Substitutions in a nanobody designed against TusA

The target was the tRNA 2-thiouridine(34) synthase TusA from Vibrio breoganii.

Target sequence: MELLNVKTLLCPEPVMMVRKAVRKMKEGEQLKILATDPSTQRDLPAFCMHMDHTLVEQSANDGVFTFIIQKGNC

Starting nanobody, numbered sequentially along the chain: QVQLQESGGGLVQAGGSLRLSCAASGNVDSVLLYGWYRQAPGKERELVASIYSDGGTDYADSVKGRFTISRDNAKNTVYLQMNSLKPEDTAVYYCAAVDDSSGYVNTDNPRDWDYWGQGTQVTVSS

Folding the sequences together gives this model.
Amino acid sequence: MELLNVKTLLCPEPVMMVRKAVRKMKEGEQLKILATDPSTQRDLPAFCMHMDHTLVEQSANDGVFTFIIQKGNC
Amino acid sequence: QVQLQESGGGLVQAGGSLRLSCAASGNVDSVLLYGWYRQAPGKERELVASIYSDGGTDYADSVKGRFTISRDNAKNTVYLQMNSLKPEDTAVYYCAAVDDSSGYVNTDNPRDWDYWGQGTQVTVSS
Repeated sequence: MELLNVKTLLCPEPVMMVRKAVRKMKEGEQLKILATDPSTQRDLPAFCMHMDHTLVEQSANDGVFTFIIQKGNC
Repeated sequence: QVQLQESGGGLVQAGGSLRLSCAASGNVDSVLLYGWYRQAPGKERELVASIYSDGGTDYADSVKGRFTISRDNAKNTVYLQMNSLKPEDTAVYYCAAVDDSSGYVNTDNPRDWDYWGQGTQVTVSS
């Protein structure tokens, strides 16, 4: 499992770090992301939609937002 | 700094169960995730299970449905419940942790884990 910890980072840095990490991944690989900026709850699903990646999971608990993204075959 | 101490290993018959414990001490609030690795003789260490600070868990395919990782935050202890044990589960089991200062982690890479226990032997007889 690839894990990206972007807790404490603010827009636009979480999405930029996710984009950078996904570029290095192979199709079908998953990335788990931990974030604290509320803007990620809109921005990461939008990133997945625009880049044809799959948002496998999105959740929130105690101010930490969790995402699992699967790199798509576009 | 975080210190990890495993316990609960031993000899068990195939089909049996065993629960491993990993007591964490030191700056435990800085831990991003915990995991259990194992190393069989002549093999590389492999990730068995992980538990993240958000409560999420992951398992190796070879143990899914048989092993359960869990955490008791009040005791700062991570557990591995191992059911339906097989001889191929025989290995030294290591508790490991990643510090919250880490940005990018490949959980399948032992070198990305910051803290390690000393290991506990699990032997499954046929």

All structures and changes in binding described here were predicted by computation, and none was measured.

Candidate 1 carried Y52N, S53E, S102F and Y104D, and underperformed the starting design in silico by a wide margin. Binder Y52, in CDR2, had rested against target L3 and K32, while Y104, in CDR3, had touched target E2 and L4. No reliable complex emerged. Losing both rings and placing an acid near E2 may have contributed.

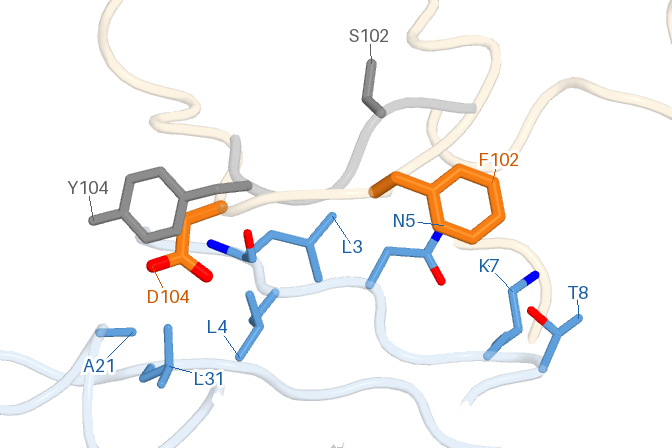
Y104D and S102F overlaid on the earlier pose near target L4, N5 and K7, with old side chains gray, new ones orange and target residues blue. Only one of the repeated predictions is pictured each time, with dashes for its possible hydrogen bonds; the discussion ignores those that don't recur across predictions.

Candidate 2 combined L32I, Y52W, D58V and D100E, and its predicted affinity was far lower than at the start. Binder L32, in CDR1, had lain against target L3 and N5, and D100, in CDR3, had formed a salt bridge with target K7. Although these positions kept their general chemistry, the binding mode became uncertain, perhaps because side-chain shape also mattered.

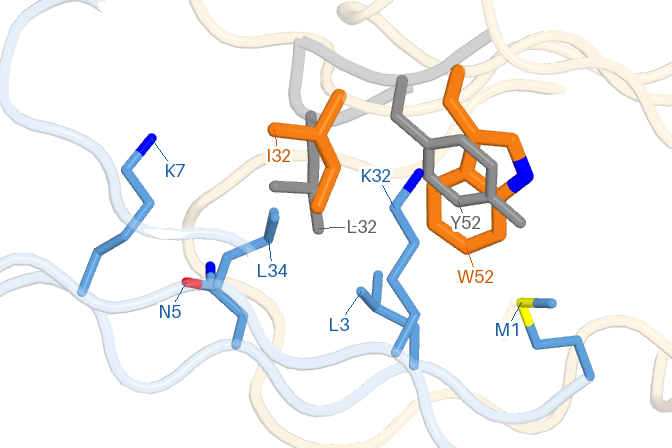
L32I and Y52W near target L3, N5 and K32.

Candidate 3, with D54W, D100L, Y104I and V105D, greatly underperformed the starting design in silico. It could not be placed with confidence. Binder D54 and D100 had paired with target K32 and K7, respectively, and neither hydrophobic replacement could form a salt bridge. V105D also put a charge where valine had met target L3.

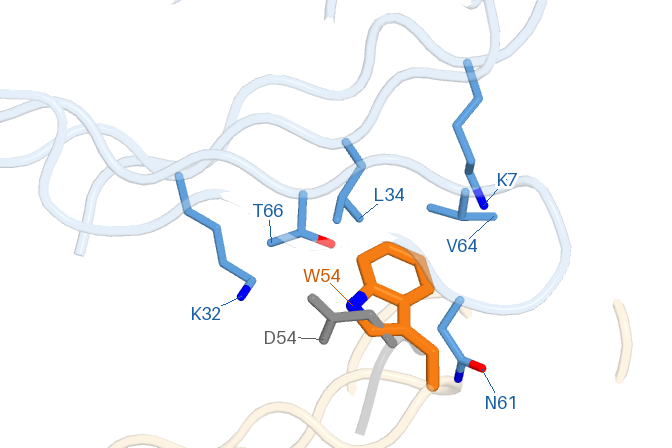
D54W overlaid on the earlier pose near target K32, L34 and T66.

Candidate 4 carried S102V alone and outperformed the starting design in silico. The serine, in CDR3, had offered a backbone hydrogen bond to target N5. Valine instead nestled against target L9 and M17, and binder S101 picked up a backbone bond to N5. Covering this nonpolar patch apparently outweighed the loss of binder D54's contact with target L34 and D100's backbone bond to N5. This became the best design so far.

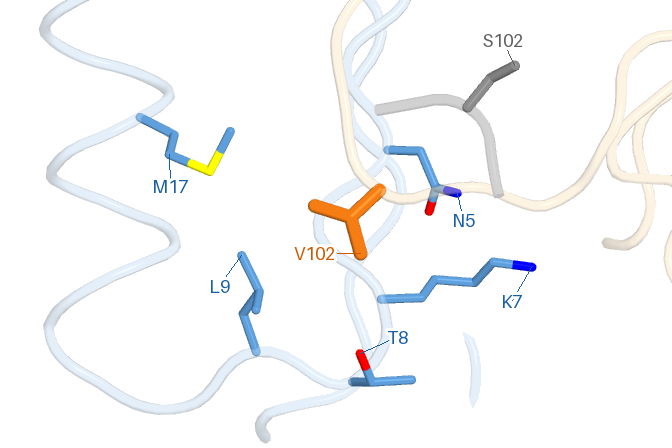
S102V near target N5, L9 and M17, with the old binder overlaid on the new pose.

Candidate 5 added Y52G, D58L, Y104F and D108Y to that design, and predicted affinity was lower. Binder F104 reached target L4 and L31 but gave up the hydrogen bond to E2, and glycine at 52 lost the ring's contacts with target L3 and K32. The backbone bond between binder T107 and target M1 also disappeared. The added packing seemingly did not offset these losses.

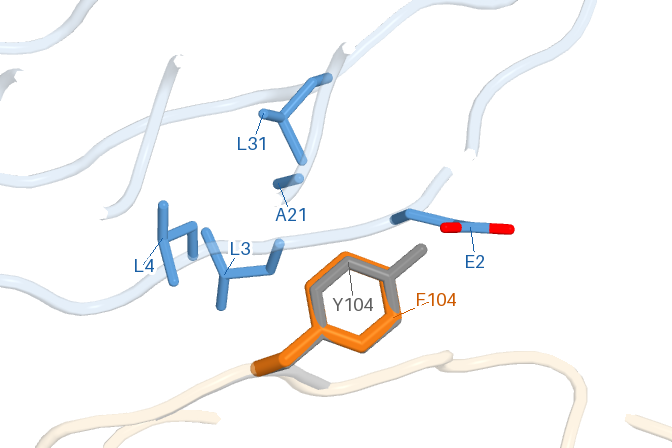
Y104F near target E2, L4 and L31.

Candidate 6, D58T, underperformed the best design so far in silico. Binder D58, in CDR2, had only grazed target M1, and threonine made no lasting contact. Hydrogen bonds were lost elsewhere, from binder T107 and D108 to M1 and from D54 to target T66. The acid may have helped steady the region around M1 indirectly.

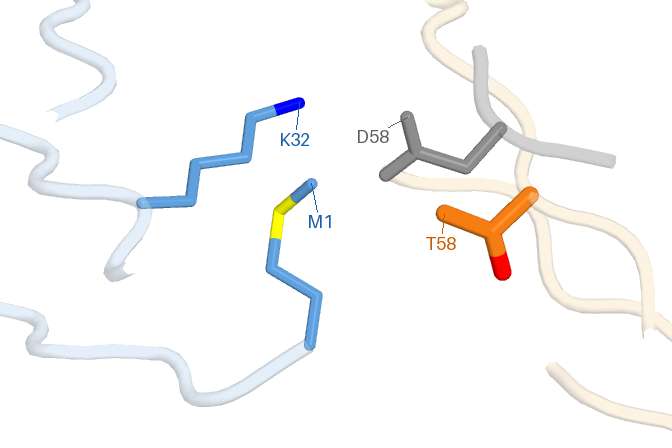
D58T near target M1 and K32.

Candidate 7 introduced D100V, and predicted affinity fell sharply. The aspartate had supplied a hydrogen bond to target N5 and the salt bridge with K7, neither of which a valine side chain can make. This single substitution left no dependable pose, suggesting that D100 was an anchor.

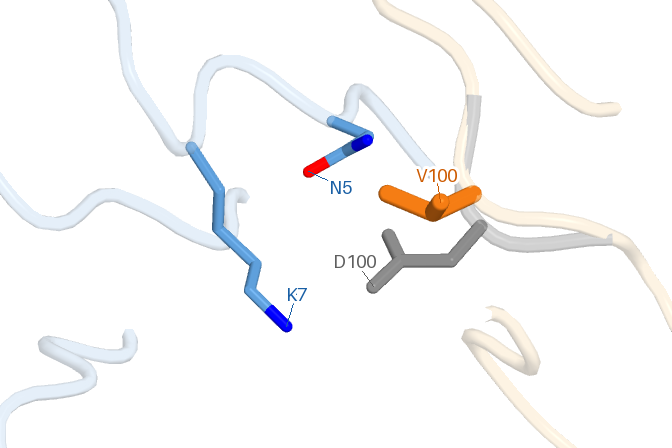
D100V near target N5 and K7.

Candidate 8 carried Y52S, D54N, Y104R and T107K, and strongly underperformed the best design so far in silico. The substitutions removed the ring against target L3 and K32, neutralized the acid bonded to target T66, and altered binder residues facing E2 and M1. With no credible complex, their effects could not be separated.

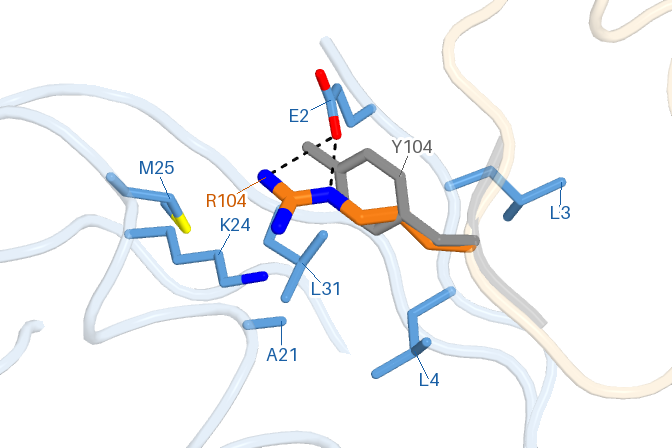
Y104R near target E2, L4 and L31.

For candidate 9, with Y52H, D54E, D58N and Y104D, predicted affinity was much lower. Its placement was unresolved. Repulsion between binder D104 and target E2, where tyrosine had made a hydrogen bond, was one plausible cause, as was losing the charge at 58.

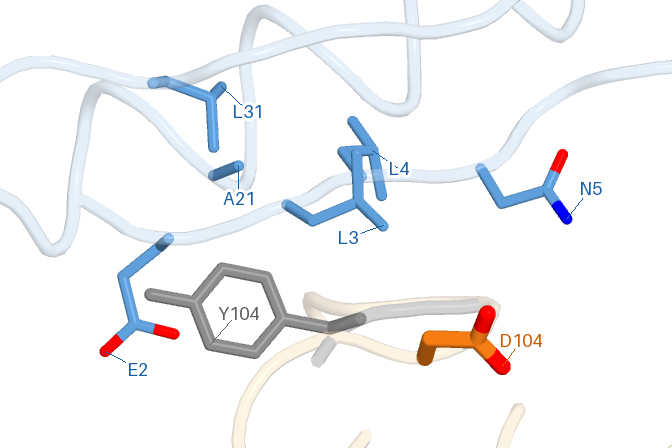
Y104D near target E2, L4 and N5.

Candidate 10, D100S, underperformed the best design so far in silico by a large margin. Serine bonded to target N5 through its backbone, but the salt bridge with K7 was gone. Since both a polar and a nonpolar replacement had fared poorly, the carboxylate itself appeared important.

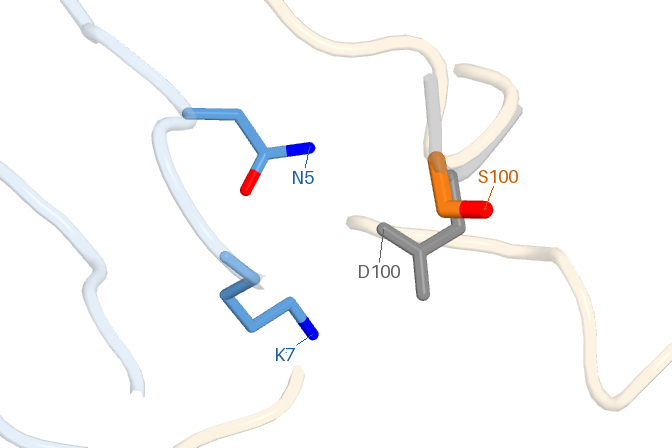
D100S near target N5 and K7.

Candidate 11 combined S53W, D58I, Y104H and T107I, and predicted affinity dropped steeply. Binder W53 traded a hydrogen bond to target K7 for packing against L3, K32 and L34. I58 met target M1, and H104 kept the bond to E2. However, I107 lost threonine's hydrogen bonds to M1, binder Y52 left target L3, and V102 left M17. The new bulk may have displaced more useful contacts.

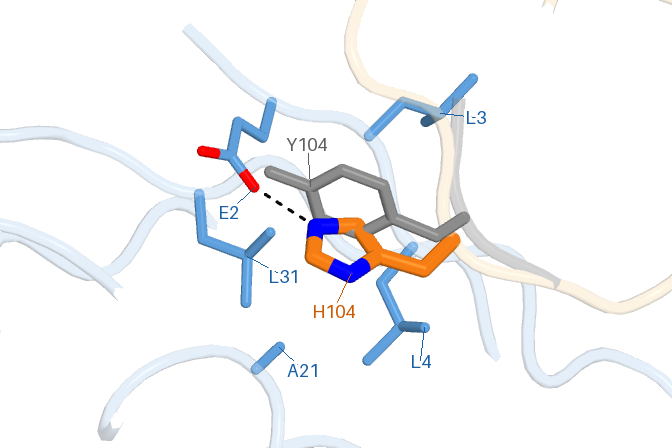
Y104H near target E2, L4 and A21.

Candidate 12 carried D58L, V102T, N106K and T107M, and heavily underperformed the best design so far in silico. No trustworthy pose was obtained. Threonine brought a hydroxyl to where binder V102 had covered target L9 and M17, and methionine removed the hydroxyl of T107 beside target M1. Either could have been costly.

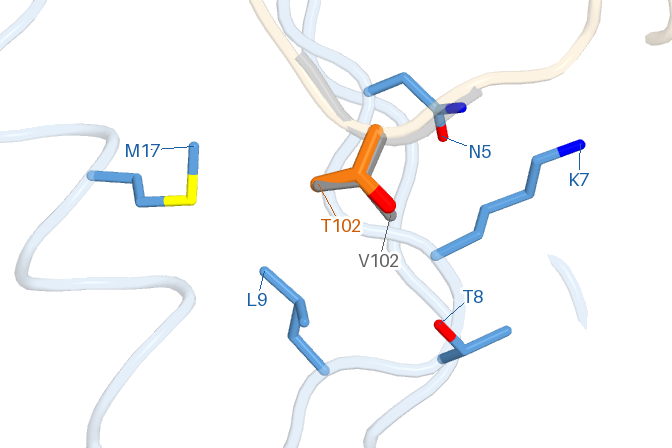
V102T near target L9 and M17.

Candidate 13 introduced Y52F, D58E, Y104R and N106R, and predicted affinity was higher. Binder F52 kept target L3 and K32 and added M1. The longer E58 reached M1, lying against it and hydrogen bonding to its backbone. R104 replaced tyrosine's hydrogen bond to target E2 with a salt bridge, while R106 only brushed E2, which asparagine had contacted more fully. Binder D54 regained target L34, and D108 lost its bond to M1. Closer engagement of the target's first residues probably helped, though no substitution could be credited alone. All four were carried forward.

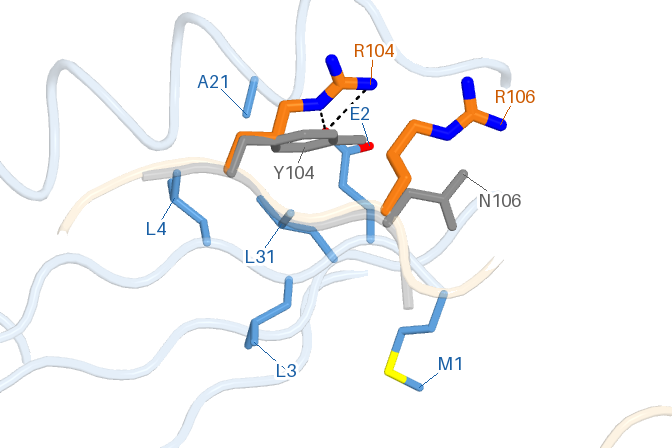
Y104R and N106R near target M1, E2 and L4.

Candidate 14 added L33I, E58D, D100F and G103E, and greatly underperformed the new best design so far in silico. The complex could not be modelled with confidence. It lacked the acid that paired with target K7, shortened the one that reached M1, and put a charged side chain on the residue whose backbone bonded to N5.

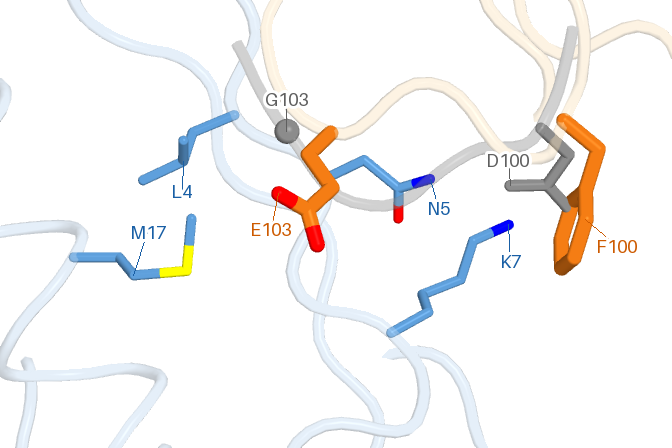
G103E and D100F near target N5, K7 and M17.

With E58Q alone, candidate 15 had a much lower predicted affinity. Glutamine still lay against target M1 but lost the hydrogen bond to its backbone. Binder F52 also withdrew from M1, and D54 from target L34. Because the two side chains are similar in size, the result pointed to the negative charge, perhaps drawn to the amino terminus of the modelled target chain.

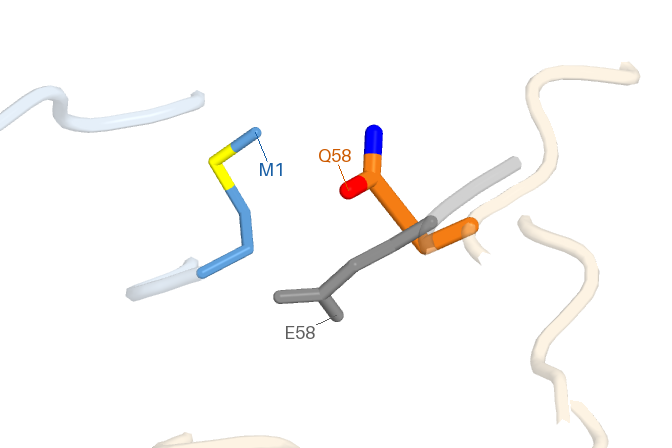
E58Q beside target M1.

Candidate 16 carried L33V, G103H, R104Y and N109D, and outperformed the best design so far in silico. Binder H103 kept glycine's backbone pairing with target N5, added a hydrogen bond to that residue's backbone, and covered L9 and M17. V102 gave up L9, and the bonds to N5 rearranged, with the backbones of binder D100 and V102 replacing the D100 side chain and S101. Y104 exchanged the salt bridge with target E2 for a hydrogen bond. Positions 33 and 109 had little or no target contact before or after. Histidine offered the likeliest explanation, although it was not tested alone. All four substitutions were retained.

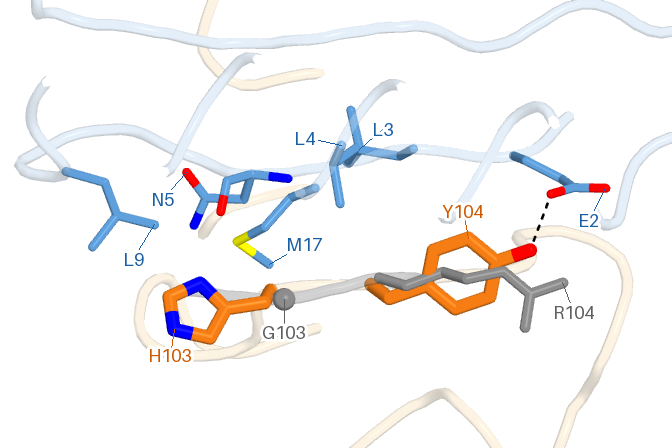
G103H and R104Y near target E2, N5, L9 and M17.

For candidate 17, with S53T, G56E, D100G and R106Y, predicted affinity was far below that of the best design so far. Its binding mode was undetermined. Binder positions 53, 56 and 106 had made only glancing contacts, so removal of the D100 salt bridge with target K7 was the most plausible cause.

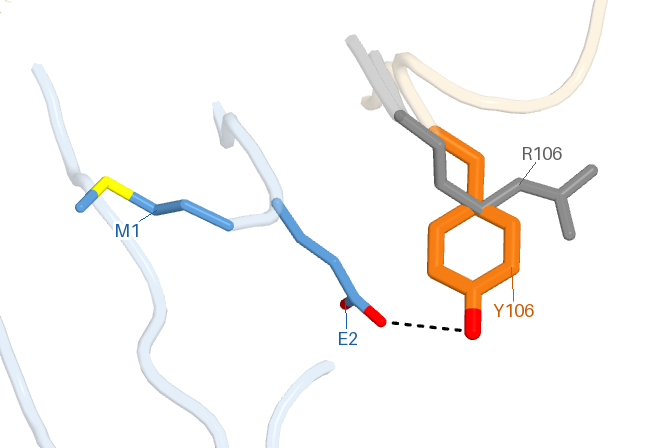
R106Y near target M1 and E2.

Candidate 18 combined L32T, D54N, Y104V and V105A, and underperformed the best design so far in silico by a wide margin. No convincing complex formed. The substitutions reduced nonpolar bulk near target L3, removed the charge paired with K32 and eliminated the hydroxyl available to E2, so several losses may have added up.

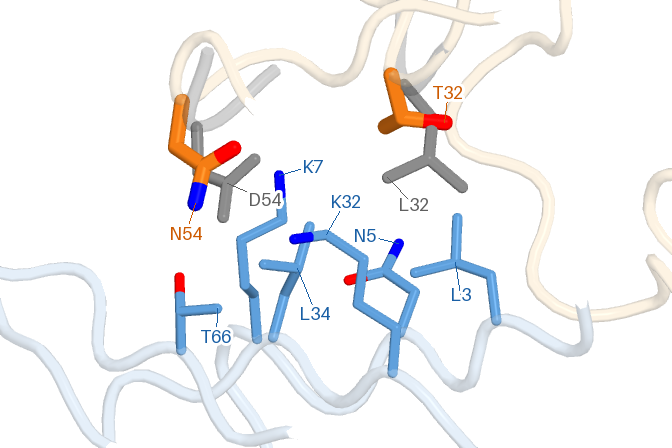
D54N and L32T overlaid on the earlier pose near target L3, N5, K32 and T66.

Candidate 16 was the best design overall, with a confidently modelled interface and a predicted affinity far higher than at the start. It carried L33V, Y52F, D58E, S102V, G103H, N106R and N109D, with Y104 restored.

Final sequence: QVQLQESGGGLVQAGGSLRLSCAASGNVDSVLVYGWYRQAPGKERELVASIFSDGGTEYADSVKGRFTISRDNAKNTVYLQMNSLKPEDTAVYYCAAVDDSVHYVRTDDPRDWDYWGQGTQVTVSS

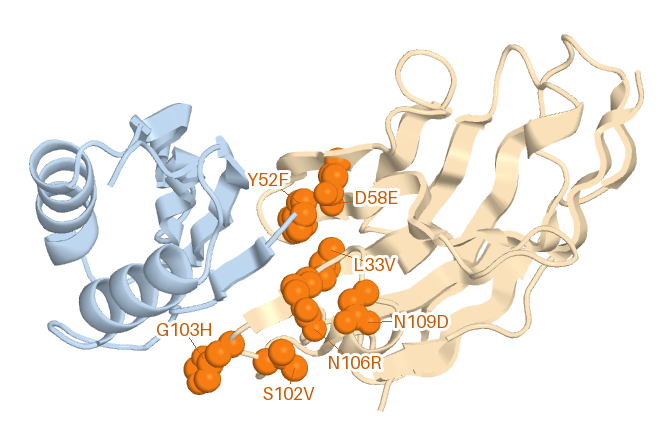
The final complex, with the target pale blue, the binder pale orange and side chains that differ from the start as orange spheres.

The predictions favored a binder whose CDR3 ran along the target's first residues, with the backbones of H103, V105 and T107 bonded to target N5, L3 and M1. Single substitutions gave the clearest support to aspartate at binder position 100, facing target K7, glutamate at 58, reaching M1, and valine over serine at 102, near L9 and M17. Grouped substitutions gave weaker support to histidine at 103 over that same patch, tyrosine or arginine at 104 facing target E2, leucine at 32 and phenylalanine or tyrosine at 52 against target L3, and aspartate at 54 beside target K32 and T66.

The predictions most clearly disfavored neutral replacements for the acids at 58 and 100. Candidates that put an acid at 104, a small residue at 52 or a bulkier one at 107 also fared poorly in silico, although always alongside other substitutions.